# Reading a nanobody interface, one mutation at a time

The target is a DUF427 domain-containing protein, shown here as what may be a single domain of it.

Target sequence: MQRPTPQPPGPGQESAWDYPRPPRLEPVGERLRIEFNGVAIADTTAGHRVLETSHPPVYYFPPRDLLPASIVDAGGGSFCEWKGRACYHDVVVGDRRLERVAWSYPNPTDRFAAIAGHLAFYCGPMDGCYVGSERATPQPGGFYGGWVTSRVVGPFKGEPGTEGW

Starting binder, a nanobody (VHH), with each chain numbered sequentially from its first residue: QVQLVESGGGLVQAGDSLRLSCAASGRTDIILVMGWFRQAPGKERERVASIFWSIDIPDYADSVKGRFTISRDNAKRTLYLQMNTLKPEDTAVYYCAARDAAEKIYWGQGTQVTVSS

Co-folded model of the target and the binder:
């Protein structure tokens, strides 16, 4: 069998296989937090998430809810056909620096206008990333920036055998 | 645009070691994550290992944990895969891959690794 069967979601769960392509943007009602090197570098109740088939959600933070000195522009950029040009950011707290672990779309396409200038983060390098009270884990495989919580079932792109998805 | 060229594949016996290299060129300033994938005949391509380009945080498939080590030398713009205790099941074409923040994946041409029993 070359493709896994999607897991059926239980009560209060959602399936990444019910997410759309092209991706959907929606607000997040839960509190989102990121901790690094002893501080909260992000803490918001006004976040958004991007949902795409086979991916756990990618969470976006409004700039006003970030610790301002901890976010440093890294230069460079790449192009996403759905969202436009992405900019990269470092996270710096005290004497610790994580290079190019966050991104933003300063001028996104109309579909994603609500996250203009908002930042998304890889959660693996952080000391903790939280959706509500639950600690998120990184999307499997290390290549994608989705955050896995118990609310969302897979299988997820990045697991063994998923490169064709 | 990023170009990736793998080397170091070959024919070895079970229990042997090999070291693969992947030279990156072009717009390497856009790379966030690099990794190794493999594809055996008749099977889907699978991730073997990955690592952030700027941070030493590797991730491994369960089938290779403890036997394979991913590393990089950013000054040489080179990714490595040290493969120890090779098994016939490790026989595949091994591909180097790189990802930018816009979710584009760049692939090398692949290098054959064959492990005889």
């Amino acid at each position: 069998m070359q493709r896994p069967t999607p897991q059926p979601p239980g009560p209060g769960q959602e399936s990444a296989w019910d997410y759309p392509r092209p991706p959907r943007l929606e607000p997040v009602g839960e509190r989102l937090r990121i901790e690094f090197n002893g501080v909260a570098i992000a803490d918001t109740t006004a976040g958004h998430r991007v949902l795409e088939t086979s991916h756990p959600p990618v969470y976006y933070f409004p700039p006003r809810d970030l610790l301002p000195a901890s976010i440093v522009d890294a230069g460079g950029g790449s192009f996403c056909e759905w969202k436009g040009r992405a900019c990269y950011h470092d996270v710096v707290v005290g004497d610790r620096r994580l290079e190019r672990v966050a991104w933003s779309y300063p001028n996104p396409t109309d579909r994603f206008a609500a996250i203009a200038g908002h930042l998304a983060f890889y959660c693996g390098p952080m000391d903790g990333c939280y959706v509500g009270s639950e600690r998120a884990t990184p999307q499997p495989g290390g290549f994608y920036g989705g955050w896995v919580t118990s609310r969302v079932v897979g299988p997820f792109k990045g697991e063994p055998g998923t490169e064709g998805w | 645009q990023v170009q990736l060229v793998e080397s170091g594949g070959g024919l070895v016996q079970a229990g042997d070691s090999l070291r693969l290299s992947c030279a990156a060129s072009g717009r390497t300033d856009i790379i966030l994550v690099m990794g190794w994938f493999r594809q055996a005949p008749g099977k889907e391509r699978e991730r073997v290992a990955s690592i952030f380009w700027s941070i030493d945080i590797p991730d491994y498939a369960d089938s290779v944990k403890g036997r394979f080590t991913i590393s990089r030398d950013n000054a040489k713009r080179t990714l490595y895969l040290q493969m120890n205790t090779l098994k016939p099941e490790d026989t595949a074409v091994y591909y180097c891959a790189a990802r930018d923040a816009a979710e584009k994946i760049y692939w090398g041409q692949g290098t054959q690794v064959t492990v005889s029993s």

Nobody has made or tested any of these binders; every structure and every effect on binding described here is computed.

## The third loop

Round one takes glutamate 103 to glycine in CDR3, the nanobody's third binding loop. The model cannot place the starting design on the target with any certainty, so what Glu103 touches is unknown. The mutant is less likely to bind, by the model, and the starting design remains the best so far. The mutant's placement is just as uncertain. Glycine removes both a negative charge and a whole side chain, and either loss could matter.

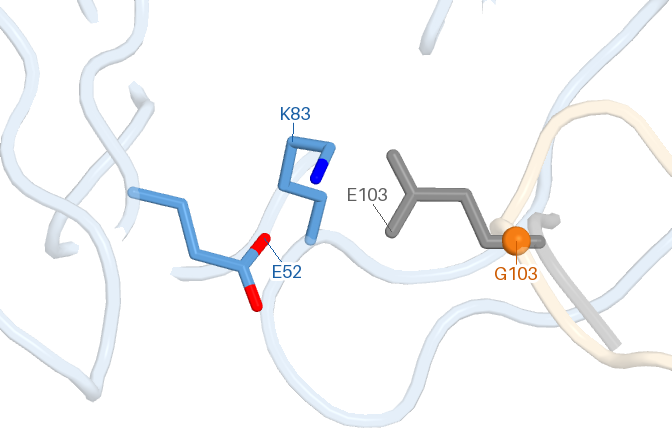
Glutamate 103 to glycine, with target residues Glu52 and Lys83; the old side chain is gray, the new one orange and the target's residues blue. Throughout, dashed lines are the polar contacts of just the one model drawn; a bond that most other predictions lack is treated as absent in the text.

Round two stays in CDR3 and takes isoleucine 105 to lysine, again from the starting design and again with no reliable contacts for the old residue. The result is a predicted loss, and the mutation is dropped. No trustworthy contacts appear for Lys105 either. Swapping a greasy side chain for a charged one may be costly if the site around it is nonpolar.

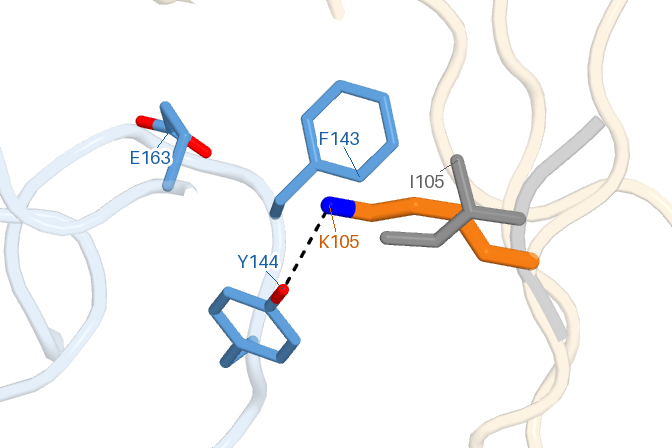
Isoleucine 105 to lysine, with target residues Phe143, Tyr144 and Glu163.

## Across the three loops

Round three makes two mutations in the starting design: phenylalanine 52 to valine in CDR2, the second loop, and aspartate 100 to glycine in CDR3. Neither old residue has a dependable position. The pair is less likely to bind, by the model, so the starting design stands. Val52 and Gly100 cannot be placed reliably. Valine gives up an aromatic ring and glycine gives up a charge, but nothing here separates the two effects.

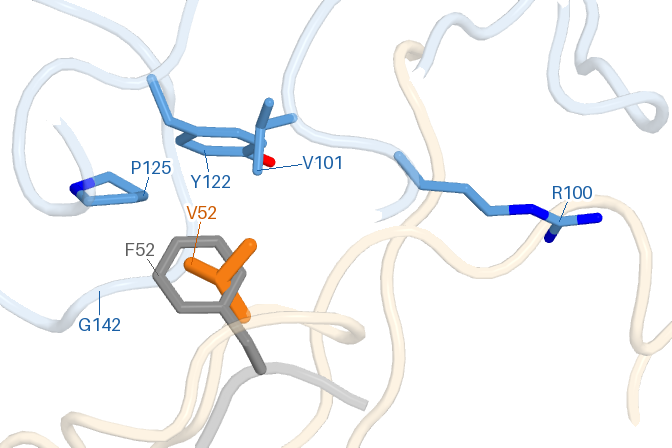
Phenylalanine 52 to valine, with target residues Arg100, Val101, Tyr122, Pro125 and Gly142.

Round four pairs aspartate 59 to glycine, late in CDR2, with alanine 102 to proline in CDR3. What Asp59 and Ala102 touch is still unresolved. This pair also brings a predicted loss and is not kept. The new residues have no clear contacts. Proline stiffens a backbone, which may force the loop into a poorer shape, though the change at 59 could equally be responsible.

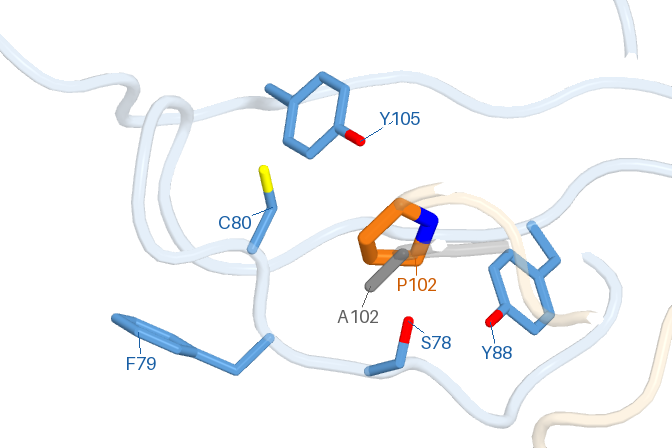
Alanine 102 to proline, with target residues Ser78, Phe79, Cys80, Tyr88 and Tyr105.

Round five tests leucine 32 to arginine in CDR1, the first loop, together with alanine 102 to glycine. The old contacts remain unknown. By the model this version is less likely to bind than the starting design, which stays in place. No interface can be read for the mutant. A long, charged arginine is a very different tenant from leucine and may be the greater disturbance, but the two mutations are never tested apart.

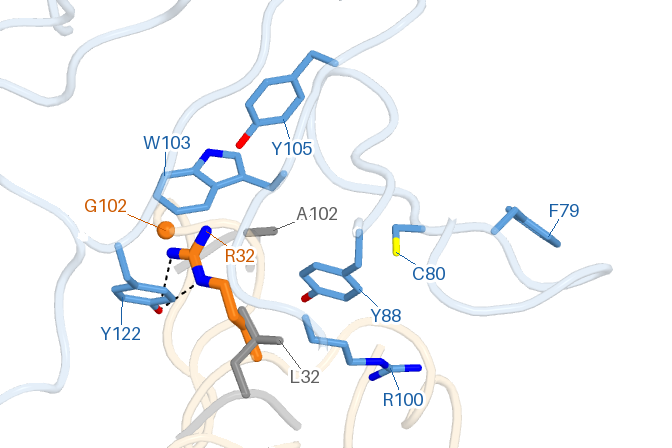
Leucine 32 to arginine and alanine 102 to glycine, with target residues Phe79, Cys80, Tyr88, Arg100, Trp103, Tyr105 and Tyr122.

Round six makes one mutation, alanine 97 to methionine, at the start of CDR3. Ala97 has no settled contacts to compare. The model predicts a loss, and the mutation is not carried forward. Met97 is no easier to place. Both side chains are nonpolar, so added size is the simplest suspect.

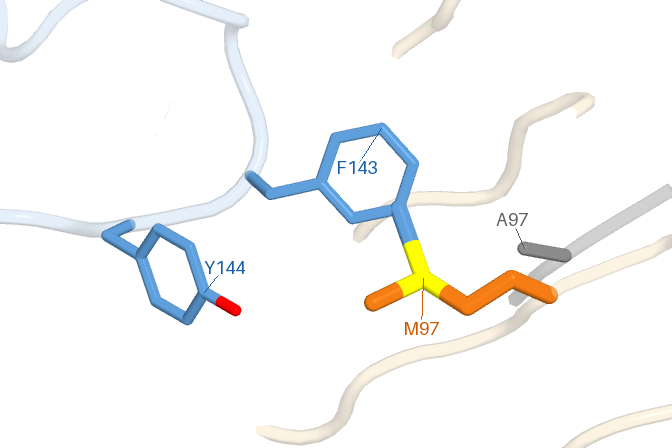
Alanine 97 to methionine, with target residues Phe143 and Tyr144.

Round seven returns to that position with alanine 97 to leucine and adds serine 50 to tyrosine in CDR2. Neither original residue has a reliable placement. Here too the design becomes less likely to bind, by the model, and the starting design is kept. The new contacts are unreadable. Both mutations add bulk, which may crowd the site, but the share owed to each is unknown.

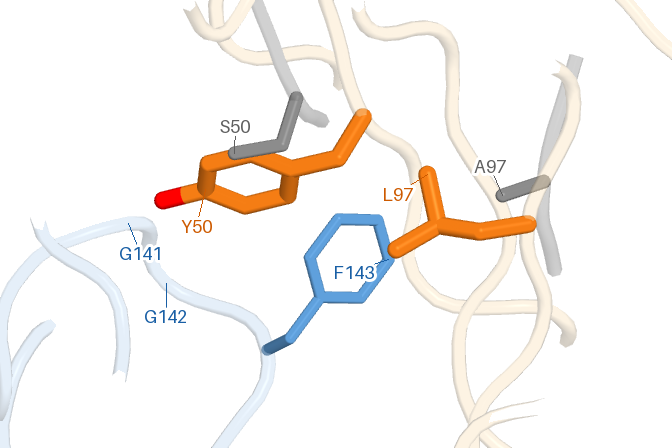
Serine 50 to tyrosine and alanine 97 to leucine, with target residues Gly141, Gly142 and Phe143.

## The first and second loops

Round eight takes isoleucine 30 to valine in CDR1. Ile30's contacts in the starting design are not known. The prediction is essentially unchanged, and the starting design remains the best so far. This time the model does show a contact: the backbone of Val30 hydrogen-bonds to the target's Tyr88. Valine and isoleucine are both greasy and similar in size, which probably explains the small effect.

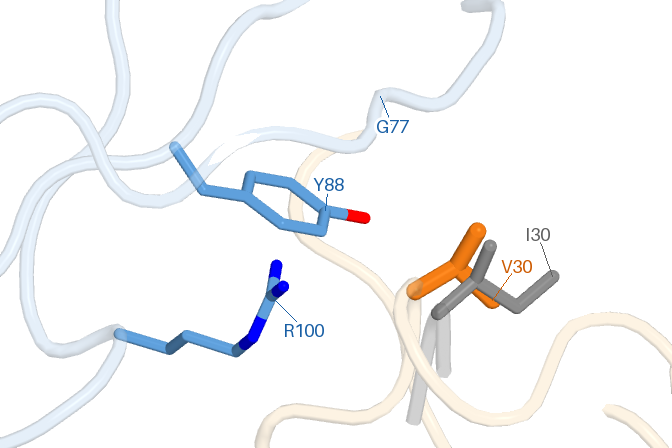
Isoleucine 30 to valine, with target residues Gly77, Tyr88 and Arg100.

Round nine revisits CDR2 with a single mutation, phenylalanine 52 to aspartate. The old ring still has no dependable partners. The mutant is less likely to bind, by the model, and is set aside. Asp52 has no clear position. Replacing a large aromatic ring with a small, charged group probably sacrifices nonpolar contact.

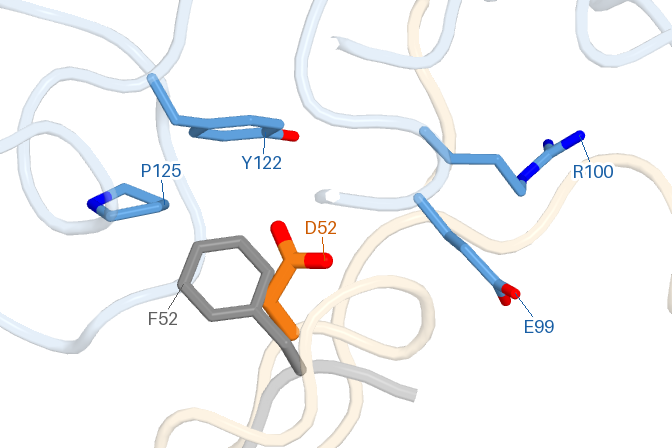
Phenylalanine 52 to aspartate, with target residues Glu99, Arg100, Tyr122 and Pro125.

Round ten combines aspartate 29 to serine in CDR1 with serine 54 to arginine in CDR2. Neither old residue has known contacts. The pair is more likely to bind, by the model, and becomes the best design so far. The interface can now be read. The backbone of Ser29 hydrogen-bonds to the target's Arg100, while binder Arg54 rests against target Glu99 and Arg100. Arg54 forms a salt bridge with Glu99, a likely source of benefit, although it also lies near the like charge of Arg100. The pair shares the credit.

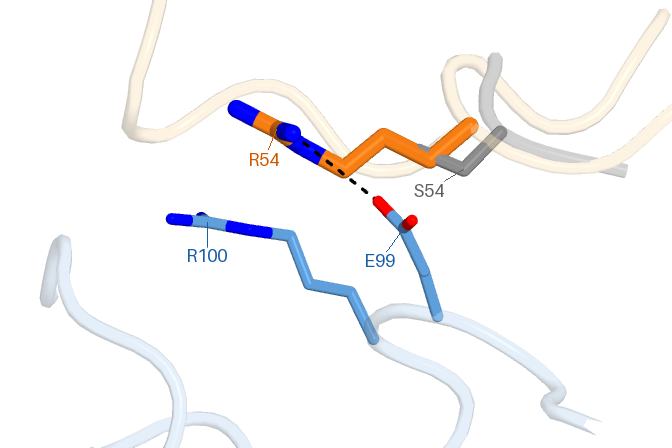
Serine 54 to arginine, with target residues Glu99 and Arg100.

Round eleven builds on that design, taking serine 50 to phenylalanine. The side chain of Ser50 hydrogen-bonds to the backbone of the target's Gly141 and touches Phe143. The result is a large predicted loss, and serine stays. The model no longer finds a dependable interface. Phenylalanine cannot make serine's hydrogen bond and is much larger, so it probably suits this spot poorly.

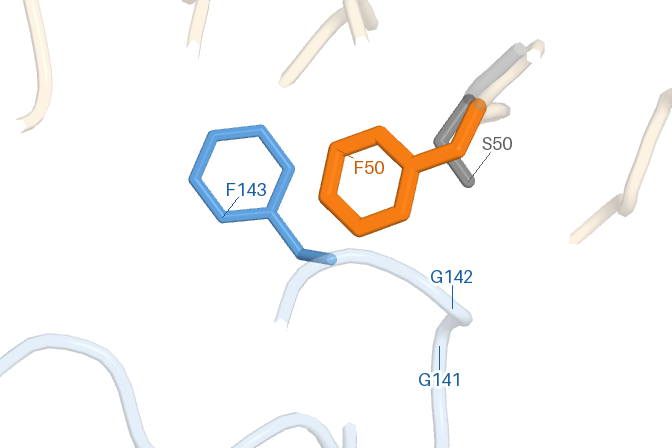
Serine 50 to phenylalanine, with target residues Gly141, Gly142 and Phe143.

## Where the second and third loops meet the target

Round twelve changes isoleucine 55 to arginine in CDR2 and alanine 101 to leucine in CDR3. Ile55 lies against the target's Leu98 and Pro125. Ala101 touches Tyr88 and Trp103, and its backbone hydrogen-bonds to Tyr88. Together the mutations make binding far less likely, by the model, and neither is kept. The readable interface disappears. Arginine brings charge to a nonpolar contact and leucine brings bulk beside two aromatic residues; either might be to blame.

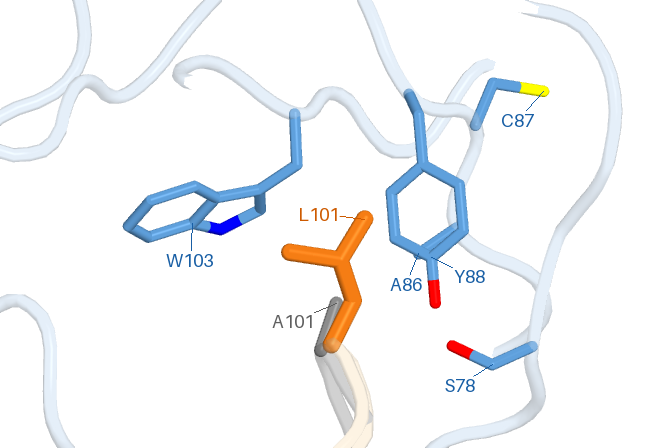
Alanine 101 to leucine, with target residues Ser78, Ala86, Cys87, Tyr88 and Trp103.

Round thirteen pairs phenylalanine 52 to tryptophan with isoleucine 105 to valine. Phe52 sits against the target's Tyr122 and Pro125, and Ile105 against Tyr144. The model predicts a loss, so the best design so far is unchanged. The new residues have no reliable contacts. Tryptophan is still aromatic but larger, and valine is still greasy but smaller, so a change in fit is plausible at either position.

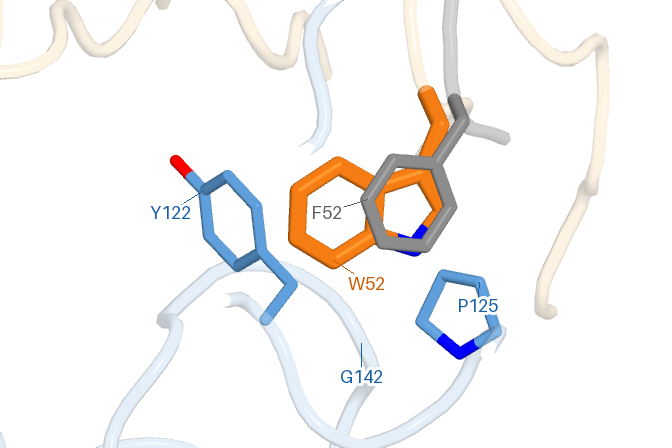
Phenylalanine 52 to tryptophan, with target residues Tyr122, Pro125 and Gly142.

Round fourteen joins proline 58 to threonine in CDR2 with arginine 99 to lysine in CDR3. Pro58 has no lasting contact with the target. Arg99 lies against Phe143 and Tyr144, and its side chain hydrogen-bonds to the backbone of Phe143. The double mutant is more likely to bind, by the model, and is the new best design so far. Lys99 keeps both neighbors but hydrogen-bonds to Tyr122 instead. Thr58 still lacks a steady partner, while binder Glu44 now touches target Met1. These modest shifts do not clearly explain the gain, or which mutation supplies it.

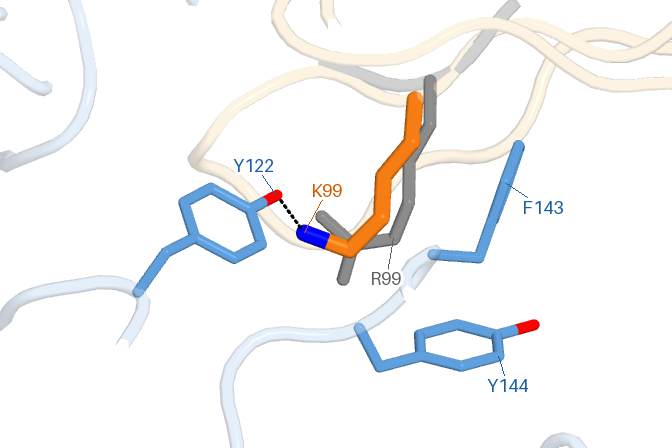
Arginine 99 to lysine, with target residues Tyr122, Phe143 and Tyr144.

Round fifteen changes that new residue again, lysine 99 to threonine. Lys99 hydrogen-bonds to Tyr122 and lies against Phe143 and Tyr144. The single mutation makes binding far more likely, by the model, and becomes the best design so far. Thr99 touches only Phe143. Elsewhere, the backbones of binder Ser29 and target Gly77 form a hydrogen bond, while Arg27 loses its side-chain bond to Gly77's backbone and Glu44 loses Met1. Fewer contacts at 99 do not account for the gain; perhaps a short, uncharged side chain simply fits better beside Phe143.

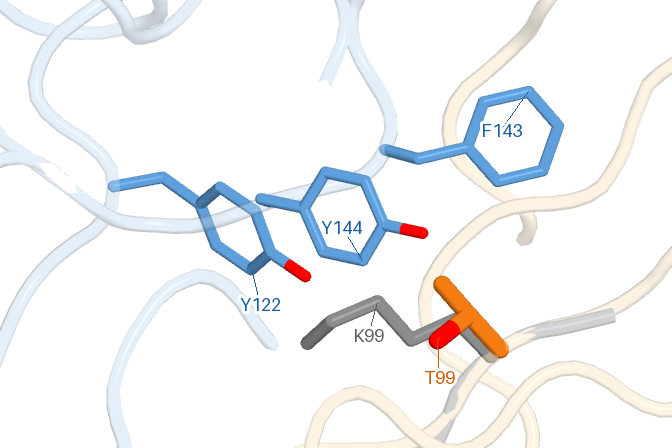
Lysine 99 to threonine, with target residues Tyr122, Phe143 and Tyr144.

## The first loop and its surroundings

Round sixteen takes methionine 34 to tyrosine, at the end of CDR1. Met34 makes only slight contact with the target's Phe143. The mutation brings a large predicted loss and is rejected. Tyr34 has the same faint contact, but Ser29 loses its bond with Gly77 and Arg54 no longer touches Arg100. The bulkier aromatic side chain may disturb the binder's own loops.

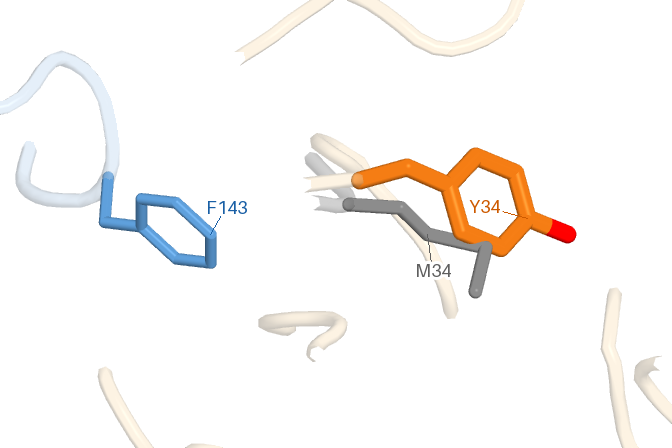
Methionine 34 to tyrosine, with target residue Phe143.

Round seventeen restores two original residue types at once: serine 29 to aspartate and threonine 99 to arginine. Ser29 makes backbone hydrogen bonds with Gly77 and Arg100, and Thr99 touches Phe143. The pair is far less likely to bind, by the model, and is not carried forward. Asp29 loses the bond with Gly77. Arg99 gains hydrogen bonds to Tyr122 and the backbone of Phe143, and touches Phe143 and Tyr144. Ala102 also gains contacts with Ser78 and Phe79, while Ile30, Leu32 and Glu103 each lose one. A long, charged side chain at 99 may cost more than its contacts return, but Asp29 may contribute too.

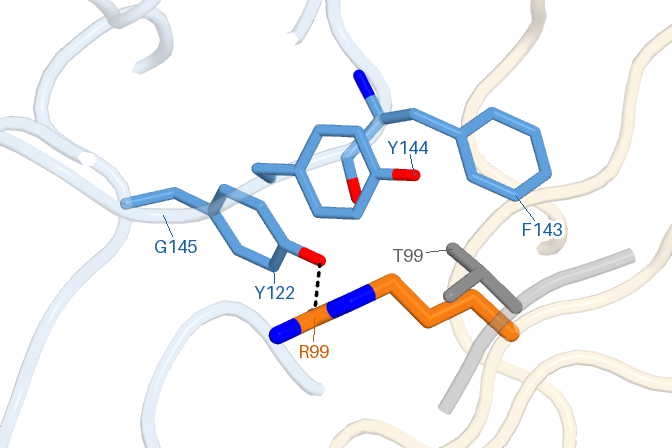
Threonine 99 to arginine, with target residues Tyr122, Phe143, Tyr144 and Gly145.

Round eighteen combines glycine 35 to serine, beside CDR1, with isoleucine 55 to valine in CDR2. Gly35 only grazes Phe143, whereas Ile55 lies against Leu98, Glu99 and Pro125. The prediction is a large loss, and the best design so far stands. The interface can no longer be placed dependably. Valine is slightly smaller than isoleucine and serine slightly larger than glycine; the contacts do not show which small change matters.

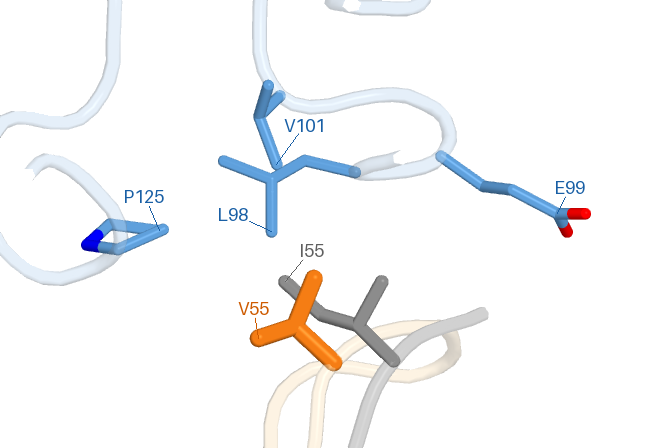
Isoleucine 55 to valine, with target residues Leu98, Glu99, Val101 and Pro125.

## The finished complex

The overall best is the design from round fifteen. It carries serine 29, arginine 54, threonine 58 and threonine 99, and is far more likely to bind than the starting design, by the model.

Best design: QVQLVESGGGLVQAGDSLRLSCAASGRTSIILVMGWFRQAPGKERERVASIFWRIDITDYADSVKGRFTISRDNAKRTLYLQMNTLKPEDTAVYYCAATDAAEKIYWGQGTQVTVSS

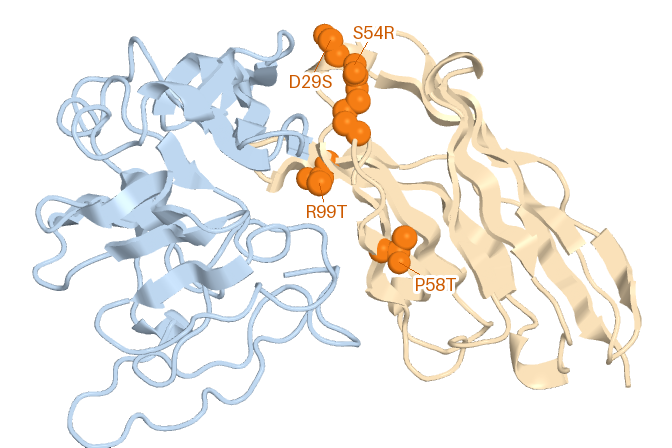
The whole final complex, with the target pale blue, the binder pale orange and the side chains that differ from the start shown as orange spheres.

## What this target wants from a binder

The predictions favor a mostly greasy surface with a few well-placed polar contacts. In CDR1, Ile30 and Leu32 cover target residues that include Gly77 and Tyr88; valine does about as well as isoleucine at 30 in the starting design. In CDR2, Phe52 meets Tyr122 and Pro125, and Ile55 meets Leu98, Glu99 and Pro125. Aspartate alone at 52 is predicted to hurt. The other replacements at 52 and 55 also lose, but always with a partner mutation, so their individual costs stay uncertain.

Small residues are favored near Phe143. Serine suits position 50, where it also bonds to Gly141's backbone, and phenylalanine there brings a large predicted loss. Alanine suits 97 better than methionine does. At 99, threonine is strongly preferred to lysine; arginine's return is also unfavorable, though aspartate 29 accompanies it. Alanine seems suitable at 101 and 102, but only paired mutations test those positions.

For charge, the model favors Arg54 opposite the target's Glu99, with Ser29 sharing the credit. It also favors keeping Glu103, which hydrogen-bonds to His55 despite the like charge of nearby Glu52. Avoid lysine at 105 and tyrosine at 34, where direct contact is slight but the predicted cost is large. The broader lesson is to judge the fit of the whole interface: at position 99, the residue with fewer contacts gives the better prediction.